A methionine two places from the end of the target chain lies at the heart of this site, among hydrophobic side chains and stretches of backbone open to hydrogen bonding. The target is a transferase from Eubacteriales, or possibly one domain of it, and the binder is an 88-residue minibinder.

Target sequence: MNTVEEKLKRAQKLITKNISTEEMLEVLKIIGVGMTADEIESYRLWGDYMPLGDEHPYTKSERYLHILWELIDKVPLGINCTFAIPFRQTIAKNLFKKCGEGFVAAEGCRFNYGHQIEVGDNVSWNMGCYVDSKGGVSFGDFAMLTEYVKMGL

Starting binder: GWKKAEVDGFYAWAKVEDKTLTIKVQKSDDPDDNPTEVVIRNADGFDDLGSVTAEKVGDDTVKVVAKAKDDDGDVDPDNPVTLQLRLR

Predicted starting complex, target first:
């Protein structure tokens, strides 16, 4: 018996700032993604490729959290707001430089460097927003991005 | 210093200091109210602020555009920072 609520609670316990490869593989199972340890450890993102990503723009755990953020919108559970909204919030609380209470990101929201994002209380990003945070970005309390806002330099 | 933009009951202020761009937006012209704030640190190209403009795009939604100064002190049209915010 693995209700959506039970799946979410299990994922939330595994998603920490220093998430390990083994914990990442368990989260991937919860959201229905099959990958081996070797595959996930060799994974590289666009942010790894960009010029501002010197030698190592992400720690291993930061990269895993970015991968989870990208993957939730590519699996069936990502449509289910009961799972996906708190799943993204949990990622943000462990990845962002600062994440206040009540942060909400709708489906399709993306960013390049989540560990350089700060959000205050009750910040929301509506569907499809993009945040370019390569220089560091802070959203004050109650900041509400409308749908498909592309924010960046 | 702070530059100001105003459109149909929306008020925006922007400032650049030490390559940090701060944008404040609210439905009140009292700067001591509780504005929505966005801060962009290490804003490439923003050694100085050239302009801030505001456009109403909905009843509670405003588009704010900040542009830097170029080397000649004119507004640089390239690489603006654009925000579109729903207020309260």
């Amino acid at each position: 018996m693995n209700t959506v609520e039970e799946k979410l609670k299990r994922a939330q316990k595994l998603i920490t700032k220093n998430i390990s490869t083994e914990e990442m593989l368990e989260v991937l199972k919860i959201i229905g993604v099959g990958m081996t340890a070797d595959e996930i450890e060799s994974y590289r993102l666009w942010g790894d490729y960009m010029p501002l990503g010197d030698e190592h723009p992400y720690t291993k755990s930061e990269r895993y959290l970015h991968i989870l953020w990208e993957l939730i919108d590519k699996v069936p559970l990502g449509i289910n707001c009961t799972f996906a909204i708190p799943f993204r919030q949990t990622i943000a609380k462990n990845l962002f430089k600062k994440c206040g209470e009540g942060f909400v990101a709708a489906e399709g929201c993306r960013f390049n460097y989540g560990h350089q994002i700060e959000v205050g209380d009750n910040v929301s990003w509506n569907m499809g927003c993009y945040v370019d945070s390569k220089g560091g970005v802070s959203f004050g309390d109650f900041a509400m991005l409308t749908e498909y806002v592309k924010m960046g330099l | 210093g702070w530059k100001k933009a105003e459109v149909d009951g929306f008020y925006a202020w922007a400032k650049v200091e030490d390559k940090t761009l701060t944008i404040k937006v609210q439905k009140s012209d009292d700067p001591d109210d509780n504005p929505t704030e966005v801060v962009i640190r290490n804003a490439d190209g923003f050694d100085d602020l050239g302009s801030v403009t505001a456009e109403k795009v909905g009843d509670d939604t405003v588009k704010v555009v900040a542009k830097a100064k170029d080397d000649d002190g004119d507004v640089d049209p390239d690489n603006p920072v654009t925000l579109q915010l729903r207020l309260r």

All structures and binding changes here are computed, and none has been checked by measurement.

The starting binder docks through its fourth and seventh strands. On the fourth strand and the following loop, Glu37, Val39 and Arg41 pair backbone to backbone with target Gly140, Ser138 and Gly136. On the seventh, Gln84 and Arg86 pair with target Thr146 and Met144. Binder Ile40 and Leu83 rest against the methionine, Met151. Throughout, residues numbered above 88 are the target's and the rest are the binder's. Each candidate is built from the incumbent, the best design so far, and compared with it.

With L85V, the binder is predicted to bind the target less readily. Leu85, on the seventh strand, rests against target Leu145, whereas the shorter valine only grazes Phe142. Although some contacts form elsewhere, binder Leu83 comes away from Met151 and Arg41 loses its salt bridge to target Glu118. Leucine's reach and shape probably help to seat this strand.

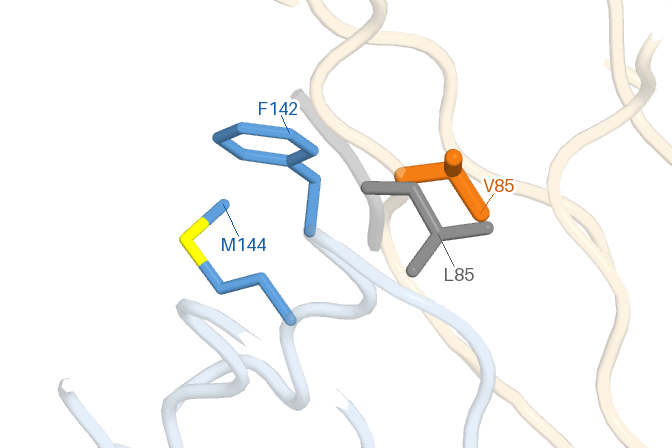
L85V beside target Phe142 and Met144, with the old binder laid onto the new pose, the old side chain gray, the new one orange and target residues blue. These views use one predicted model apiece and draw its polar contacts as dashes; a bond that most other predictions lack is treated as absent in the text.

In the computational screen, V39L+P80H is predicted to leave binding about unchanged. Leucine at 39 keeps the backbone hydrogen bond to target Ser138, which needs no particular side chain. Loop position 80 only brushes target Gly152, whether as proline or histidine. Neither edit is kept.

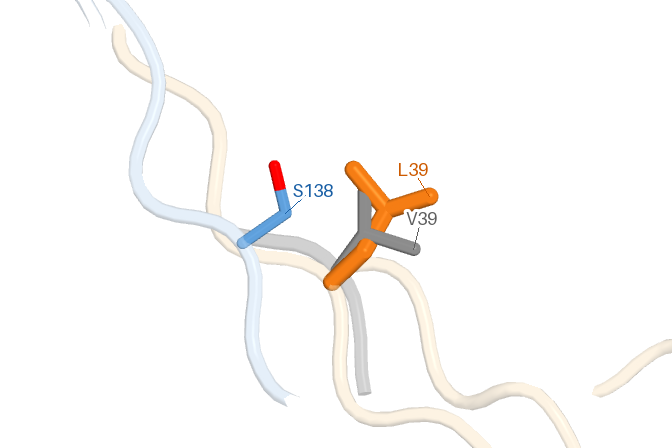
V39L beside target Ser138.

N79H+L85F is likely, relative to the incumbent, to be detrimental to binding. Loop position 79 stays at the fringe of target Leu153. Phenylalanine at 85 meets Ala143 instead of Leu145, and neighbouring Gln84 loses its backbone bond to target Thr146. The Arg41 salt bridge also goes. The ring may fit poorly where leucine sat, though the edits are not tested apart.

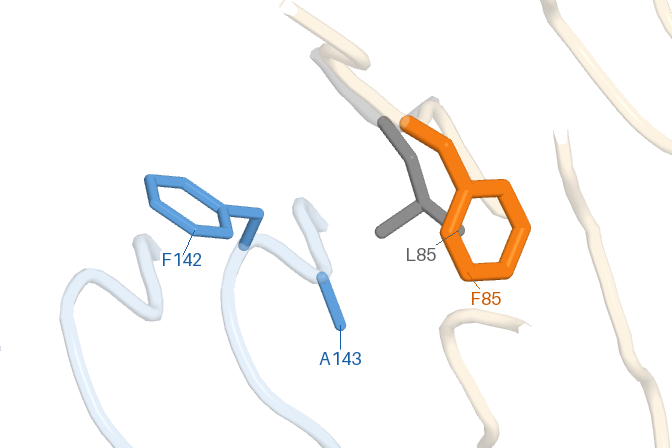
L85F near target Phe142 and Ala143, with the old binder laid onto the new pose.

All told, the V38I candidate is predicted to bind more strongly. Val38, on the fourth strand, lies near target Val137, Ser138, Phe139 and Met151 without settling against any of them. Isoleucine keeps the beta branching that suits a strand and adds a carbon, enough to reach Phe139. Better filling of this hydrophobic space is the likely benefit, and the candidate becomes the incumbent.

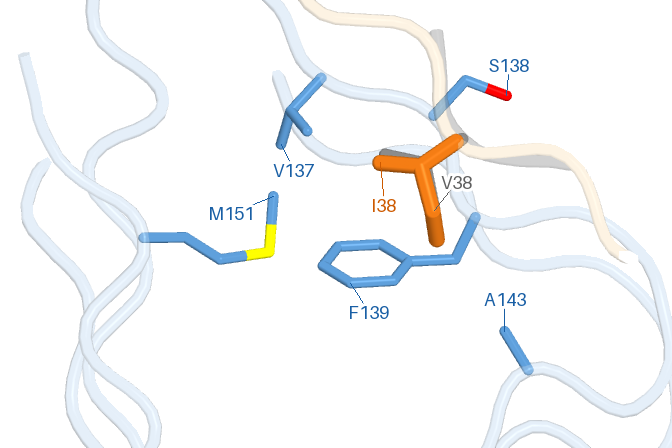
V38I among target Val137, Ser138, Phe139, Ala143 and Met151.

Carrying K4Y+R41H, the binder is expected to bind much as before. Position 4, on the first strand, has no lasting contact with the target in either form. Histidine at 41 gives up the salt bridge to Glu118 but retains the backbone bond and packing with Gly136, which suggests that the charge pair is dispensable. The incumbent stays.

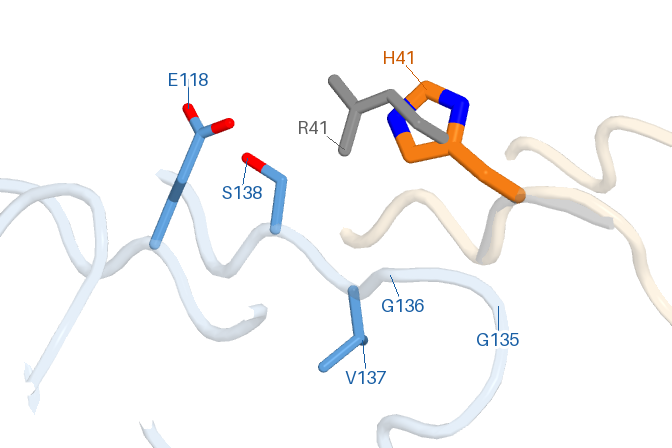
R41H with target Glu118 and the stretch from Gly135 to Ser138.

The screen predicts that T36N+K67T weakens binding greatly. Thr36, on the fourth strand, sits against target Ala143, while the more polar asparagine shifts to Gly140 and Asp141. Binder Gln84 loses its hydrogen bonding to Thr146, and Arg41 its salt bridge. Position 67, on the sixth strand, stays clear of the target, so T36N is the likelier cause, although an effect of K67T on the fold cannot be excluded.

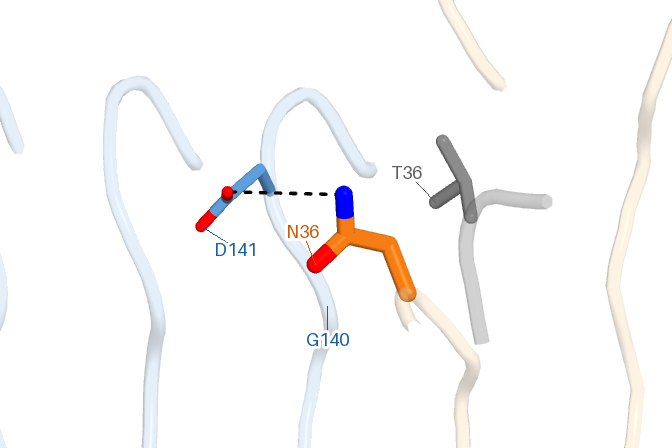
T36N beside target Gly140 and Asp141, with the old binder laid onto the new pose.

Relative to the incumbent, R41K+L85I is likely to be highly detrimental. Lysine keeps the backbone bond to Gly136 but, despite its charge, makes no salt bridge to Glu118. Binder Asn42 loses its hydrogen bond to Gly135. Isoleucine at 85 leaves target Leu145 and merely skims Phe142, Ala143 and Met144. The resemblance to L85V suggests that beta branching suits this position poorly, but lysine may share the blame.

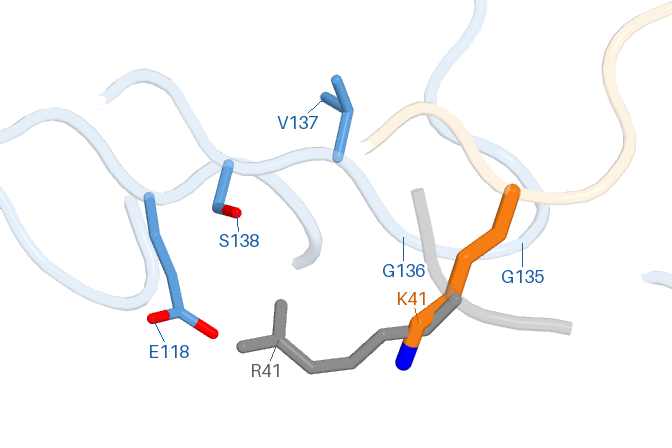
R41K with target Glu118, Gly135, Gly136, Val137 and Ser138.

Overall, the T36H+N42M candidate is computed to bind far more weakly. In the incumbent, Thr36 meets target Ala143, and the loop residue Asn42 hydrogen bonds to the backbone of Gly135. Histidine is bulkier than threonine, and methionine lacks asparagine's amide. The candidate cannot be placed reliably on the target, however, so there are no new contacts to explain the loss.

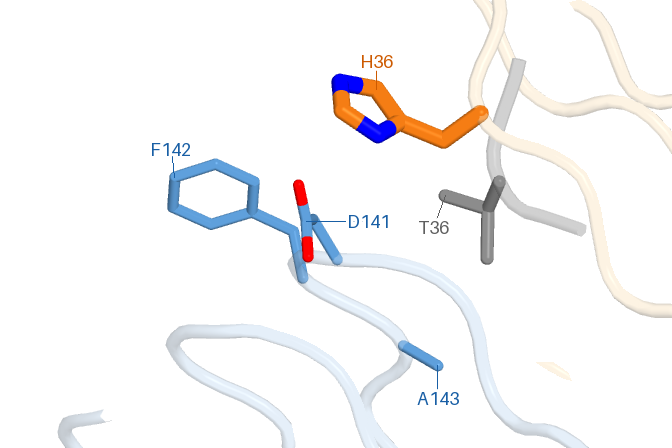
T36H near target Asp141, Phe142 and Ala143, with the candidate laid onto the earlier design's pose.

With I38T, the binder is predicted to bind much less readily. Threonine is still beta-branched, but it is shorter and polar, and it falls back from target Phe139. The hydrogen bond from Asn42 to Gly135 and the backbone pairing of Gln84 with Thr146 disappear too. Together with V38I, this single edit argues that position 38 needs nonpolar bulk.

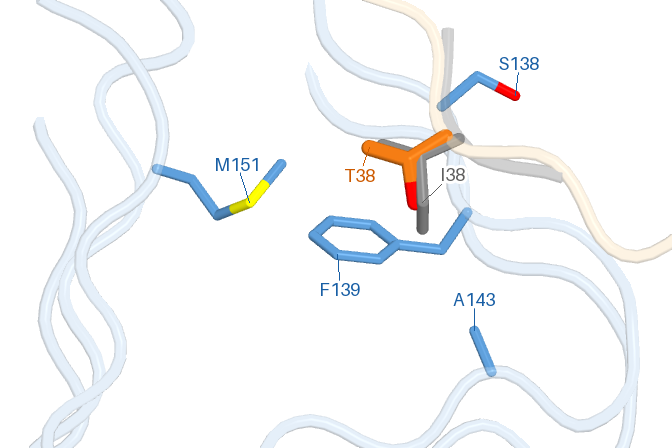
I38T among target Ser138, Phe139, Ala143 and Met151.

In the screen, I40G is predicted to weaken binding. Ile40, at the end of the fourth strand, leans on target Met151. Glycine has no side chain to offer and is left in faint contact with Gly136 and Val137, while Asn42 again loses its bond to Gly135. Lost hydrophobic burial and a more flexible strand could both contribute.

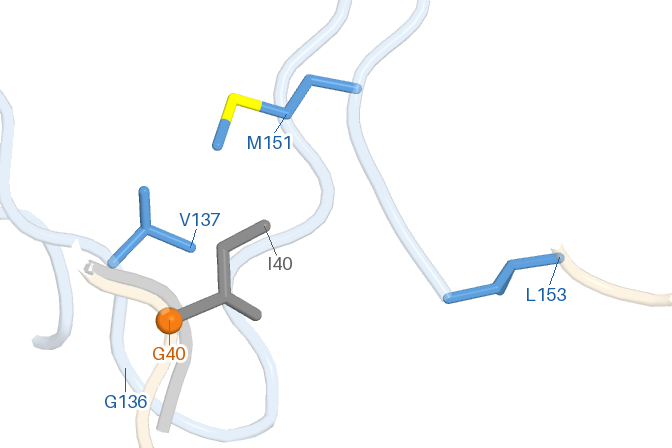
I40G with target Gly136, Val137, Met151 and Leu153.

E37L+R88H is likely to be detrimental to binding, compared with the incumbent. Leu37 preserves the backbone bond to target Gly140, and histidine at the binder's last position lies against Phe142 as arginine did. The Arg41 salt bridge is lost, but K4Y+R41H lacks it without apparent cost. The contacts therefore do not explain this result.

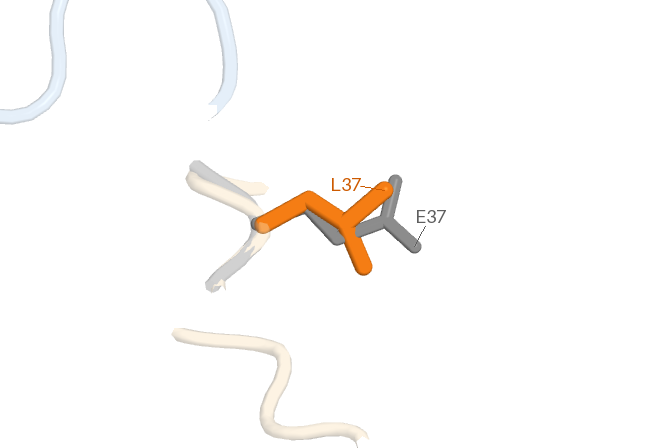
E37L, with no target residue close enough to be drawn.

Taken as a whole, the E37R+L85F candidate is modelled as binding far more weakly. It reverses the charge of a residue whose backbone pairs with target Gly140, and puts a ring in place of the leucine that meets Leu145. No trustworthy docked arrangement emerges, so the cause stays open, although every candidate that replaces Leu85 has fared poorly.

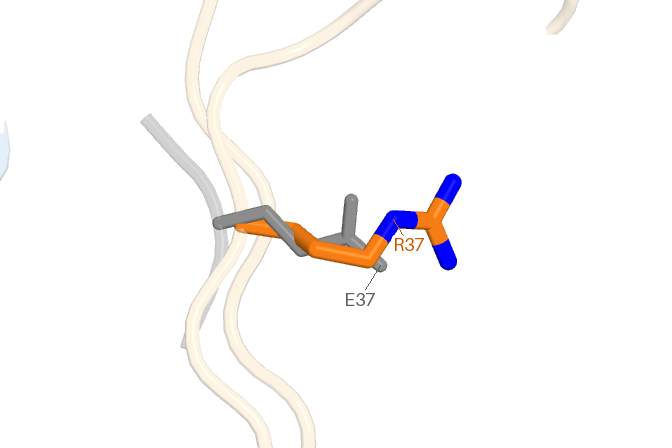
E37R, with no target residue within drawing distance.

Given I40F+T82E, the binder is predicted to bind the target far more readily. Where Ile40 engages only Met151, the phenylalanine ring spreads across target Val137, Met151 and Gly152. Next door, Arg41 gains packing against Glu118 and a hydrogen bond to the Gln116 backbone, though it also nears the like charge of Lys97, and Asn42 loses a hydrogen bond to Gly135. Glu82, on the seventh strand, is near target Lys150 but remains as peripheral as the threonine was. Broader hydrophobic cover by the ring is the more plausible explanation, yet neither edit is tested alone. Both join Ile38 in the new incumbent.

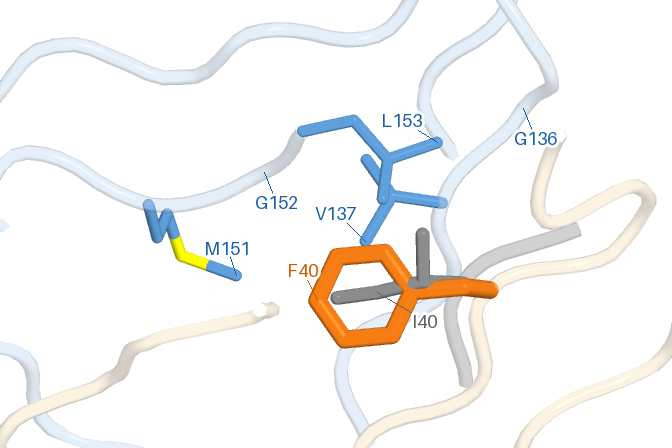
I40F among target Gly136, Val137, Met151, Gly152 and Leu153.

The screen predicts essentially unchanged binding for V39I+R41H. Ile39 maintains the backbone bond to target Ser138. Histidine at 41 loses arginine's links to Glu118 and Gln116 but escapes the positive charge of Lys97, and it still hydrogen bonds to Gly136 and Ser138 while lying along that stretch. These changes may roughly cancel, and the edits are not carried forward.

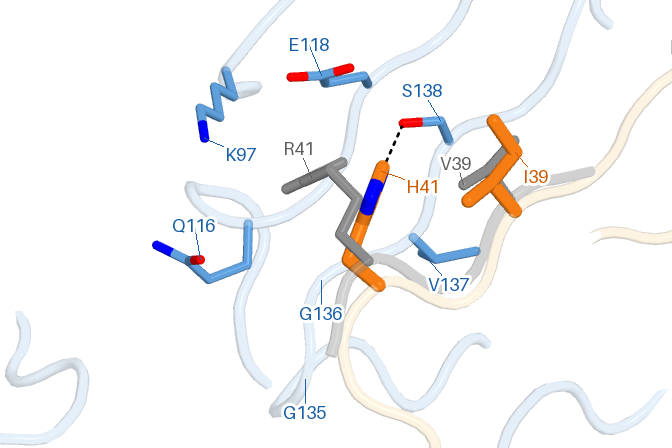
V39I+R41H with target Lys97, Gln116, Glu118 and Gly135 through Ser138.

R41H+L83F is likely, relative to the incumbent, to be neutral for binding. His41 makes the same trade as in the previous candidate. On the seventh strand, Leu83 now only grazes target Val149 and Met151, and phenylalanine closes the gap to Met151. The extra contact brings no evident gain, perhaps because Phe40 already covers that methionine.

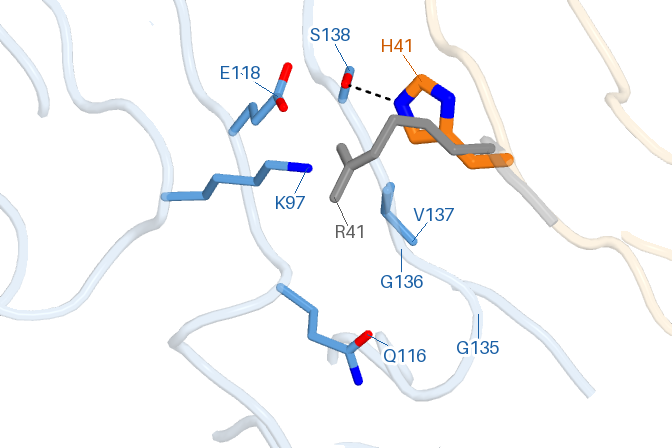
R41H beside target Lys97, Gln116, Glu118 and Gly135 through Ser138.

All told, the D44L+L83F candidate is predicted to bind far more weakly. Phe83 again reaches Met151, loop position 44 stays at the margin of target Leu153, and Arg41 loses a hydrogen bond to the Val137 backbone. Since L83F is tolerated alongside R41H, suspicion falls on D44L. Aspartate may support the loop's shape or solvation, but the contacts say little about so large a drop.

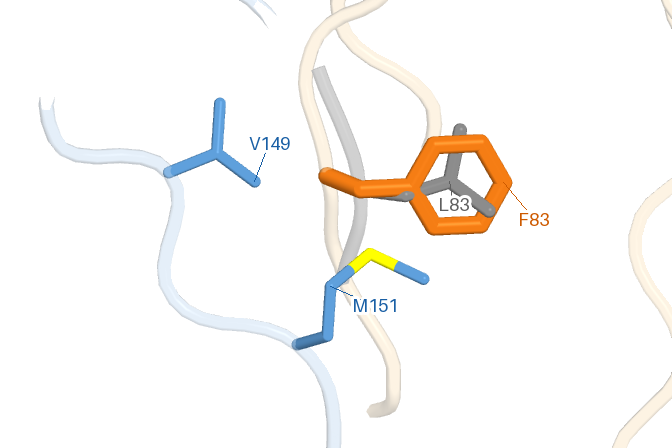
L83F beside target Val149 and Met151.

With D44W+E82W, the binder is expected to bind much less readily. Trp82 lies against target Lys150, which glutamate only approached, while Trp44 finds no steady partner on the target. In the same loop, Arg41 loses its bond to Val137 and Asn42 its backbone pairing with Gly135. Removing Asp44 may again unsettle the loop, though the loss of Glu82 could also matter.

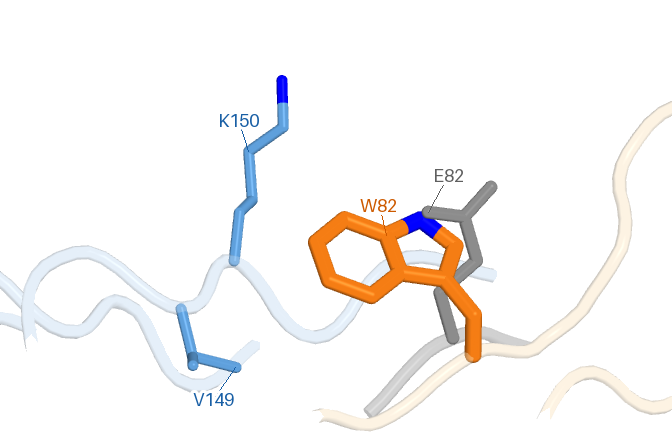
E82W beside target Val149 and Lys150.

In the screen, T36S is predicted to weaken binding sharply. Serine keeps threonine's hydroxyl but lacks its methyl group, and firm contact with target Ala143 fades to a light touch on Phe142 and Ala143. Binder Arg41 also packs less closely against Glu118. This edit stands alone, so the methyl appears important, whether through packing or through threonine's stronger preference for strands.

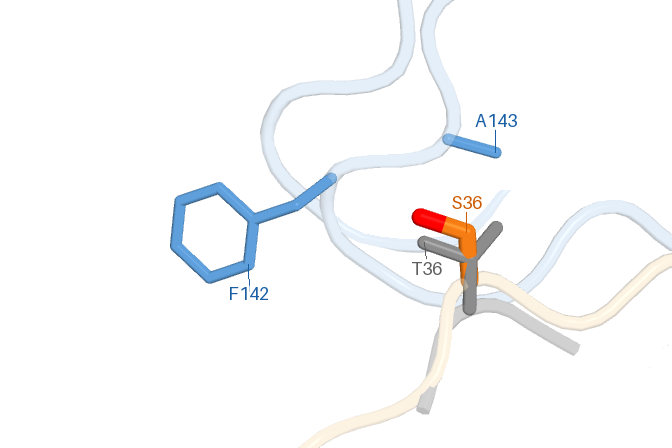
T36S beside target Phe142 and Ala143.

The best design overall is V38I+I40F+T82E. It is predicted to bind far better than the starting binder, and its interface is modelled with confidence.

Final binder: GWKKAEVDGFYAWAKVEDKTLTIKVQKSDDPDDNPTEIVFRNADGFDDLGSVTAEKVGDDTVKVVAKAKDDDGDVDPDNPVELQLRLR

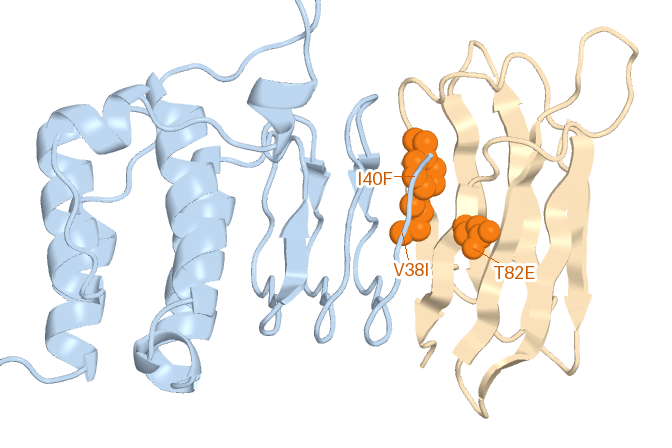
The whole final complex, with the target pale blue, the binder pale orange and the side chains changed by V38I+I40F+T82E as orange spheres.

The predictions favor a binder that pairs with the target's backbone along two stretches: binder residues 37, 39, 41 and 42 against Gly135 to Gly140, and residues 84 and 86 against Thr146 and Met144. Alongside that pairing, they favor well-fitted hydrophobic bulk, with isoleucine at 38 to reach Phe139 and phenylalanine at 40 to cover Val137, Met151 and Gly152, the latter introduced together with Glu82. Threonine is preferred at 36, against Ala143, while binder Phe46 and Val81 supply nonpolar cover for Leu153. There is more freedom at 39, which accepts valine, leucine or isoleucine, and at 41, where histidine serves about as well as arginine.

The predictions argue against trimming the side chain at 36 or 40 and against a small polar residue at 38. They also favor keeping leucine at 85, even though it is not a prominent contact in the final model. On the less direct evidence of paired edits, it is prudent to retain Glu37 and Asn42 and to avoid large hydrophobic replacements for Asp44.